# Side-chain replacements in a nanobody against a potassium transporter

The starting design was a nanobody (VHH) that lay against its target, a potassium transporter or one domain of it, using both its CDR loops and its framework. All structures here are computer models of the two proteins together, and every outcome is a prediction drawn from them.

Target sequence: MTQLGIRSESFGAGDQSWLGSRHGTETPKSATLDPAAWTAKTVDGRIKSGEPYAVVSGLAVPYNAAGSGGTNVLAGFVFTDQSVKPGAGNLTFPGIWHGRIILSKLPSTVAADATTTGQFTLEA

Starting nanobody: DVQLVESGGGLVQAGGSLRLSCAASGFTIRDTFMYWGRQAPGKGREWVSGINAGGGKTYYASSVKGRFTISRDNAKNTLYLQMNNLKPEDTALYYCATSKPDSPGPDSDKRYWGQGTQVTVSS

Computed backbone of the complex, before any changes:
């Protein structure tokens, strides 16, 4: 059987080209999501690497710059693609909370002046 | 110089167990986020499980949570995946990988991964 190739992109963890450096990838911060709050960002059962999130009442929810109640405060980015099932209960995932972020490569829009609790350099 | 070699795959009946190993050389796994991925026939690559540098935090895809356990042995520079209650849908080529790039620059797209070990679960 031919071994799978040496692709530098999507190896199960998703497209991580949104990371500008390796800084912050060794010890991501744990975050917890409820799949029910993520249906708008779930495609083929997956939440993509790079999806920005806010933390509201201890749970990661999709970041929404136009939102309220804390959803408009960027807390981090989903580090690896997360496979989710409807009704599976909450999921703990690795989140990136600091580092260089290449905004043009994110799966969802984040402005360079986003209000954030993280320690990011947000680059166009 | 960096190499990851997976082993422990095989053919197993549904409900059975396997333990995969990933021997690393050319770097120490202690300092990196390590993970397992898999690719089933006719499907895209899927992230399965990850473990922080230092081993304090583990993460699992919803499809394997409660059945698979990732661990590491830093003295042996080896990553493990204990797979219990295997199902036919777990049939795939399993790879270990690291998210840490191998260059000193800001190129986070580059990853190390192994050639994989085949797991086949018969019903």
């Amino acid at each position: 059987m031919t071994q799978l190739g040496i692709r530098s992109e999507s190896f199960g963890a998703g497209d991580q080209s949104w990371l500008g450096s390796r800084h912050g990838t060794e010890t991501p911060k744990s975050a917890t999501l409820d799949p029910a709050a993520w249906t708008a960002k779930t495609v083929d059962g997956r939440i993509k690497s790079g999806e920005p999130y806010a933390v509201v009442s201890g749970l990661a929810v999709p970041y929404n710059a136009a939102g309220s109640g804390g959803t408009n405060v960027l807390a981090g980015f989903v580090f690896t693609d997360q496979s989710v099932k409807p009704g599976a209960g909450n999921l703990t995932f690795p989140g990136i909370w600091h580092g260089r972020i290449i905004l043009s490569k994110l799966p969802s829009t984040v402005a360079a002046d986003a209000t954030t609790t993280g320690q990011f350099t947000l680059e166009a | 110089d960096v190499q990851l070699v997976e082993s422990g795959g095989g053919l197993v009946q549904a409900g059975g167990s396997l333990r995969l190993s990933c021997a690393a050389s050319g770097f120490t796994i202690r300092d990196t986020f390590m993970y397992w991925g898999r690719q089933a026939p006719g499907k895209g690559r899927e992230w399965v499980s990850g473990i922080n540098a230092g081993g304090g935090k583990t993460y699992y895809a919803s499809s394997v949570k409660g059945r698979f356990t990732i661990s590491r042995d830093n003295a042996k520079n080896t990553l493990y995946l204990q797979m219990n209650n295997l199902k036919p849908e777990d049939t795939a080529l399993y790879y270990c990988a690291t998210s840490k790039p191998d260059s000193p620059g800001p190129d986070s797209d580059k990853r190390y991964w192994g050639q994989g070990t085949q797991v086949t679960v018969s019903s």

Numbering runs sequentially along each chain and follows no antibody scheme. In the binder's loops, F33 rested against target P28, F79 and P94, Y59 lay across target S30 and T92 to P94, and A53 shared a backbone hydrogen bond with target E26. CDR3 reached target R22 through P101 and target Q16 through R111. In the framework, R45, Y95 and W113 gathered around target F11, while W47 met target G12, A13, T80 and Q82.

## P106W

Replacing P106 in CDR3 with tryptophan left predicted binding about the same. Neither residue made a lasting contact with the target, so the larger ring apparently had little to offer. The starting design was retained.

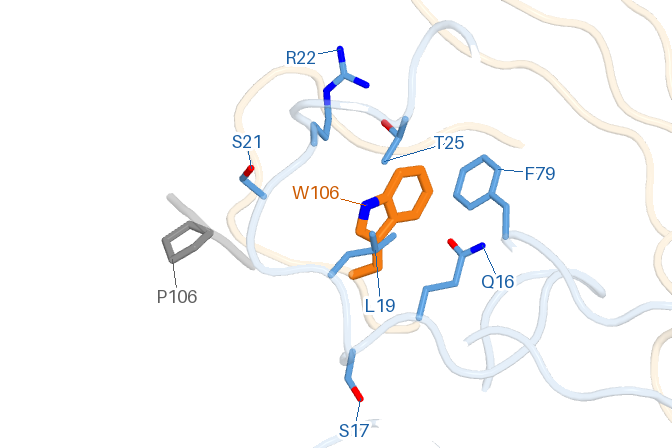
P106W near target L19, S21 and R22, with the old binder laid onto the new pose, the old side chain in gray, the new one in orange and target residues in blue. Each close-up shows one of several predicted models, with close polar atoms joined by dashes; the discussion ignores those that don't recur across predictions.

## Y59R/S99E

The Y59R/S99E variant was predicted to bind worse and was dropped. Y59 in CDR2 had hydrogen-bonded to target S30 and covered target T92, F93 and P94, whereas S99 in CDR3 had no stable partner. The variant could not be placed reliably. Losing the aromatic ring was a plausible cause, although the two replacements were not separated here.

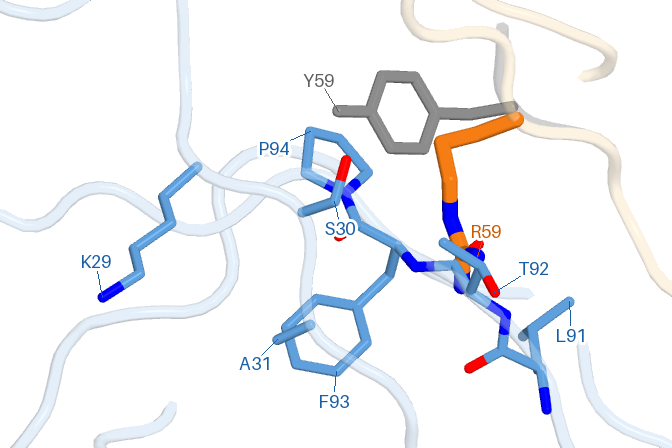
Y59R beside target S30, T92, F93 and P94, with the variant laid onto the earlier pose.

## F33M/Y35E/P106I

Together, F33M/Y35E/P106I were predicted to weaken binding, and none was kept. In CDR1, F33 had touched target P28, F79 and P94, and Y35 had touched target A13; binder P106 had no consistent contact. No dependable pose emerged, but a flexible chain and a carboxylate may have suited those nonpolar surfaces less well than two rings.

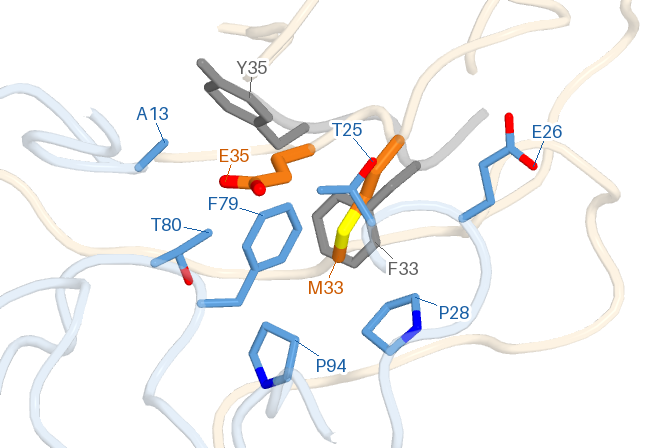
F33M and Y35E with target A13, P28, F79 and P94.

## F33L/N52L

Predicted binding was weaker with F33L/N52L, so the starting design stayed. Leucine kept binder position 33 hydrophobic but removed the flat ring facing target P28, F79 and P94. N52 in CDR2 had only grazed target E26, T27 and P28. With the new pose uncertain, either replacement could have been responsible.

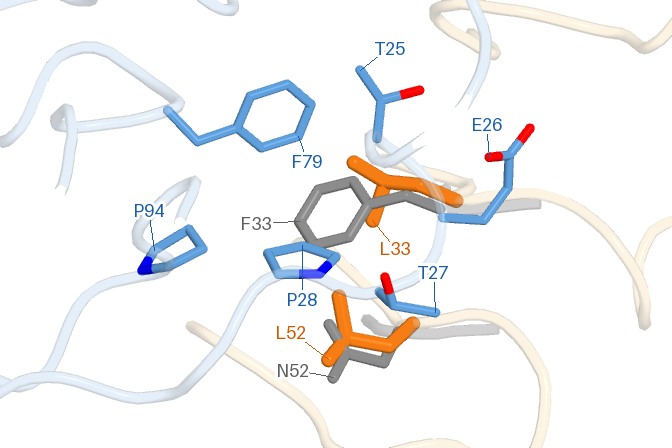
F33L and N52L near target E26, T27, P28 and F79.

## S99I

S99I was predicted to strengthen binding, and this variant became the best design so far. Where serine had made no lasting contact, isoleucine reached target R22, T25 and F79. Binder D31 also gained a backbone hydrogen bond to target R22. The branched hydrocarbon probably filled space beside the phenylalanine ring and the nonpolar stem of the arginine.

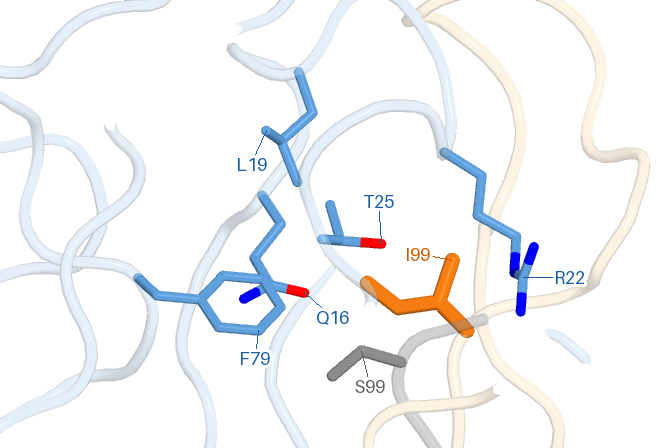
S99I among target R22, T25 and F79.

## F33Y/P101A/Y112R

Added to the S99I design, F33Y/P101A/Y112R made predicted binding much weaker and was discarded. Binder F33 had contacted target E26, P28, F79 and P94, while binder P101 and Y112 had leaned on target R22 and I6, respectively. The variant had no trustworthy pose. A hydroxyl in a largely nonpolar site could have been costly, as could the loss of either CDR3 contact.

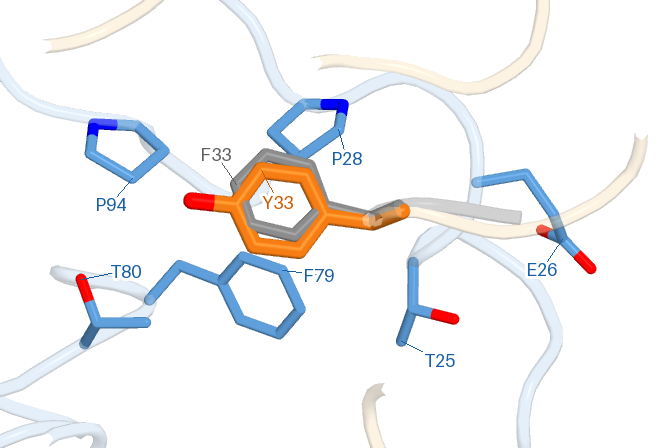
F33Y facing target E26, P28, F79 and P94.

## R111N

The R111N variant was predicted to bind better, and the replacement was carried forward with S99I. The CDR3 arginine had been hydrogen-bonding to the backbone of target E9 and G14; asparagine bonded to target Q16 instead. Hydrogen bonds from binder D31 to target R22 and from binder Y59 to target S30 disappeared, so the contacts did not readily explain the gain.

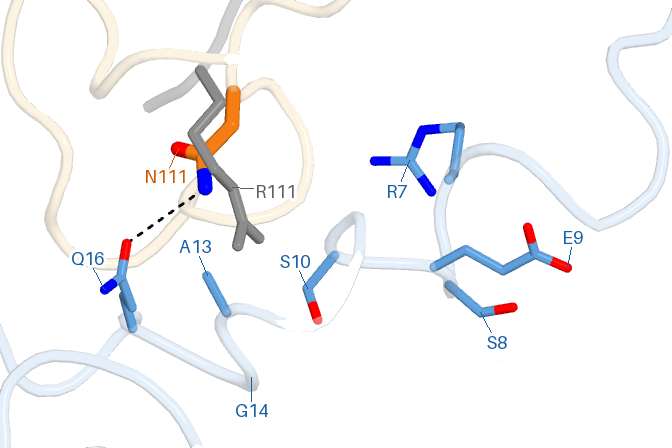
R111N with target E9, G14 and Q16.

## K100L

On the S99I/R111N design, K100L was predicted to be very harmful and was not adopted. This CDR3 lysine had only brushed target R22, and the leucine variant could not be positioned with confidence. So faint a contact did not account for so large an effect.

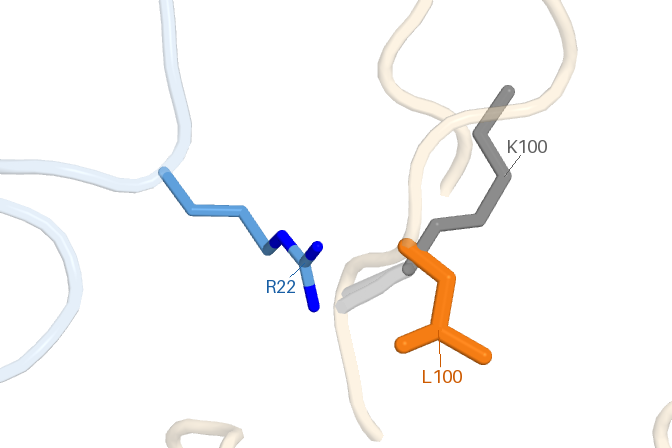
K100L next to target R22.

## A53Y

Predicted binding became far weaker with A53Y, and alanine was kept. This CDR2 residue had sat against target E26, with a hydrogen bond joining their backbones. The variant's pose was unresolved, but such a close approach probably left too little room for a tyrosine ring.

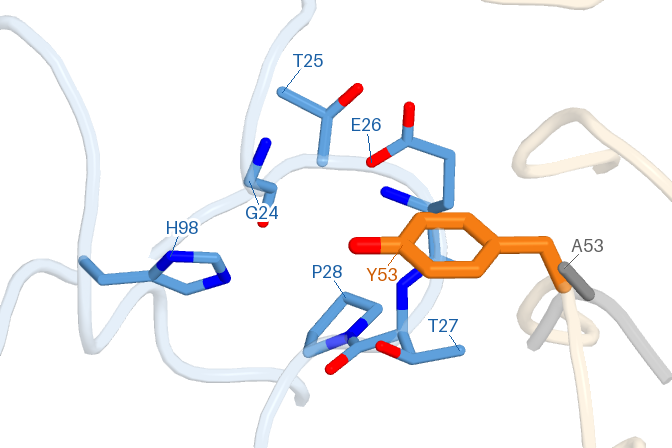
A53Y near target T25, E26 and T27, with the variant superimposed on the earlier pose.

## Y59R

On its own, Y59R was predicted to weaken binding sharply and was rejected. In the best design so far, the tyrosine had hydrogen-bonded to the backbone of target P28 and lain over target S30, T92, F93 and P94. Arginine again gave no reliable pose. It can donate hydrogen bonds, but its flexible, charged chain seemed a poor substitute for the broad ring.

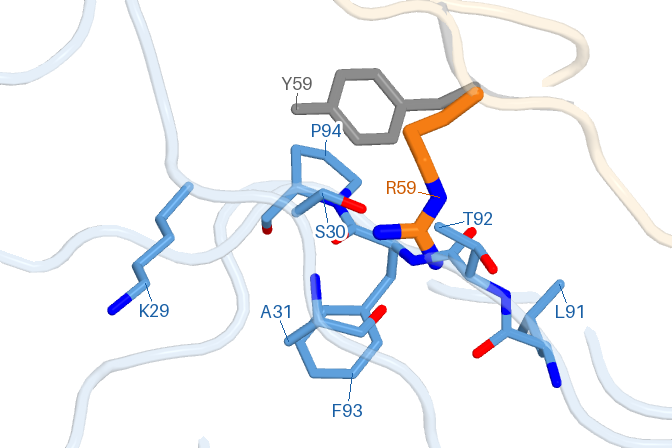
Y59R by target S30, T92, F93 and P94, with the variant overlaid on the earlier pose.

## F33Y/N52W/K100A

The F33Y/N52W/K100A variant was predicted to bind much worse and was set aside. Binder N52 had by now settled against target T27 and hydrogen-bonded to the backbone of target P28. Binder F33 had occupied the neighboring nonpolar patch, and K100 had only skimmed target R22. Without a credible new pose, the loss could not be traced to any one contact.

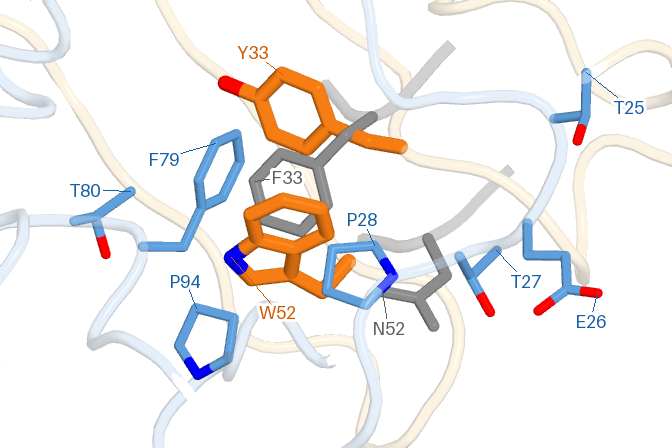
F33Y and N52W around target T27, P28, F79 and P94.

## N52W

N52W alone was predicted to be strongly harmful, leaving S99I/R111N as the best design so far. Asparagine had fitted against target T27 while bonding to the backbone of target P28, a compact arrangement that tryptophan was probably too bulky to reproduce. Its placement remained uncertain. This replacement could have sufficed for the preceding loss, though that did not clear F33Y or K100A.

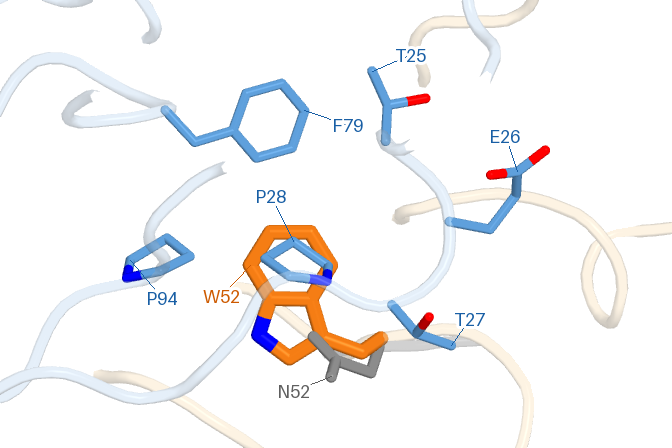
N52W beside target E26, T27 and P28, with the variant laid onto the earlier pose.

## R30S/T32N/P106S

Predicted binding was stronger with R30S/T32N/P106S, and all three replacements were carried forward. In CDR1, T32 had made slight contact with target E26, whereas N32 hydrogen-bonded to target R22, a natural partner for an amide oxygen. Binder position 30 had no stable contact before or after, and S106 gave up the proline's light touch on target S17 and L19.

The pose also shifted. Binder L4 and D31 gained backbone hydrogen bonds to target T2 and R22, respectively, and binder N52 came to rest against target P28. Binder P101 lost a backbone hydrogen bond to target R22. The new asparagine may have helped, but its share was not isolated.

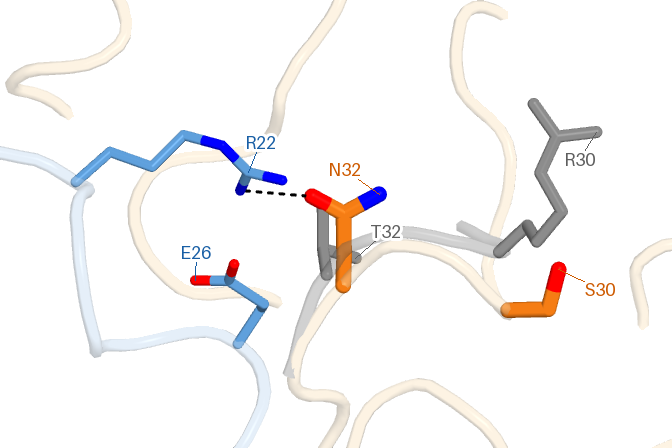
T32N and R30S with target R22 and E26.

## N52L/D102Q/K110V

The combination N52L/D102Q/K110V was predicted to weaken binding greatly and was not kept. Binder N52 had touched target T27 and P28 and bonded to the latter's backbone, which a leucine side chain cannot do. In CDR3, D102 had contacted target R22 and K110 had contacted target L4. The variant found no well-defined pose, and any of the three changes could have contributed.

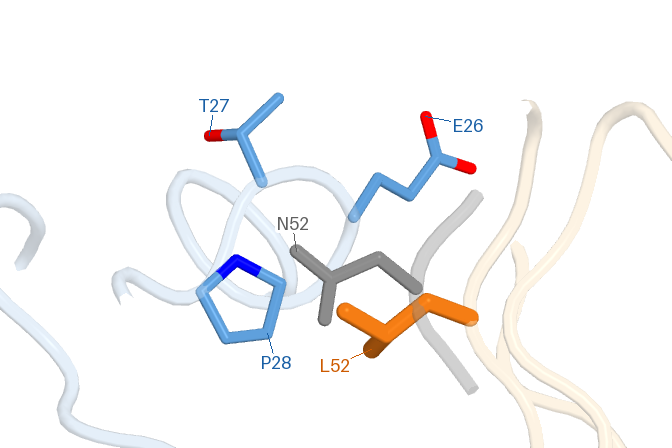
N52L alongside target E26, T27 and P28.

## K100L/N111R

With K100L/N111R, the nanobody was predicted to bind far better, and both replacements were kept. Like the asparagine, the restored R111 touched target S10 and shared a backbone hydrogen bond with target G5. It also lay along target G5 and R7 and hydrogen-bonded to target Q16, despite the nearby positive charge of R7. Binder L100 only grazed target R22, where lysine had contacted target L19 and R22 and made a backbone hydrogen bond to the latter.

Elsewhere, binder E46 and S62 gained hydrogen bonds to target S83, and binder K57 met target S30. Binder D31 and Y35 lost hydrogen bonds to target R22 and S10, and binder R45 lost a salt bridge to target E9. Both L100 and R111 had fared worse in earlier comparisons, so their pairing or the intervening replacements and shifted pose may have changed what these positions favored.

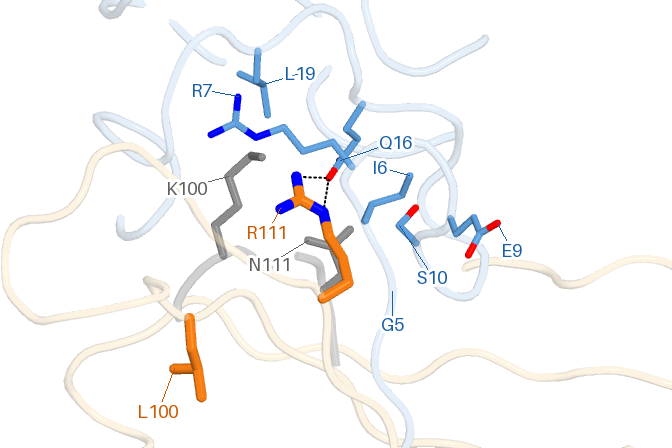
N111R and K100L with target G5, R7, S10, Q16 and L19.

## The final design: R30S/T32N/S99I/K100L/P106S

That last variant was the best overall, with much stronger predicted binding than the start and a confidently modeled interface.

Final nanobody: DVQLVESGGGLVQAGGSLRLSCAASGFTISDNFMYWGRQAPGKGREWVSGINAGGGKTYYASSVKGRFTISRDNAKNTLYLQMNNLKPEDTALYYCATILPDSPGSDSDKRYWGQGTQVTVSS

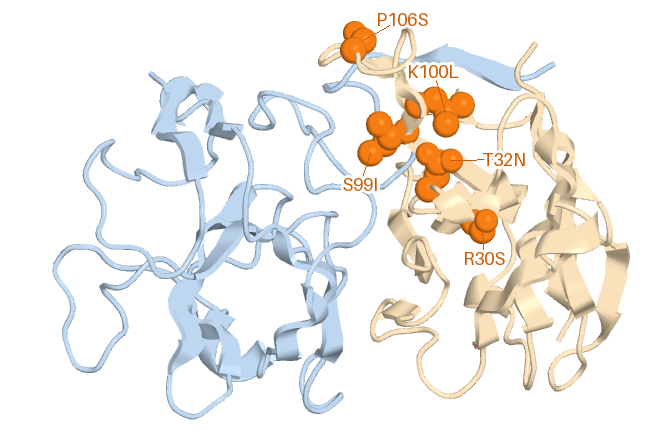
The whole final complex, with the target in pale blue, the binder in pale orange and side chains that differ from the start as orange spheres.

## What this target wants from a binder

The predictions favored aromatic F33 and Y59 on the binder, covering the surface around target P28 and P94, and a hydrophobic I99 beside target R22 and F79. Along target E26 to P28, they favored a small A53 and a compact, hydrogen-bonding N52. Binder N32 offered target R22 a polar partner, although it was tested only in combination.

Framework residues R45, W47, Y95 and W113 held the region around target F11 and G12 but were never varied. In the final model, binder residues 110 to 115 ran along the target's N-terminal stretch, and binder D107 and D109 formed salt bridges with target R100 and R7. Preferences at binder positions 100 and 111 depended on context, with leucine and arginine favored together in the final pose, while position 106 tolerated very different side chains.

The predictions argued most clearly against bulky rings at binder positions 52 and 53 and against arginine at 59. Every variant that replaced F33 or put leucine at 52 was also predicted to bind worse, though always with other replacements present.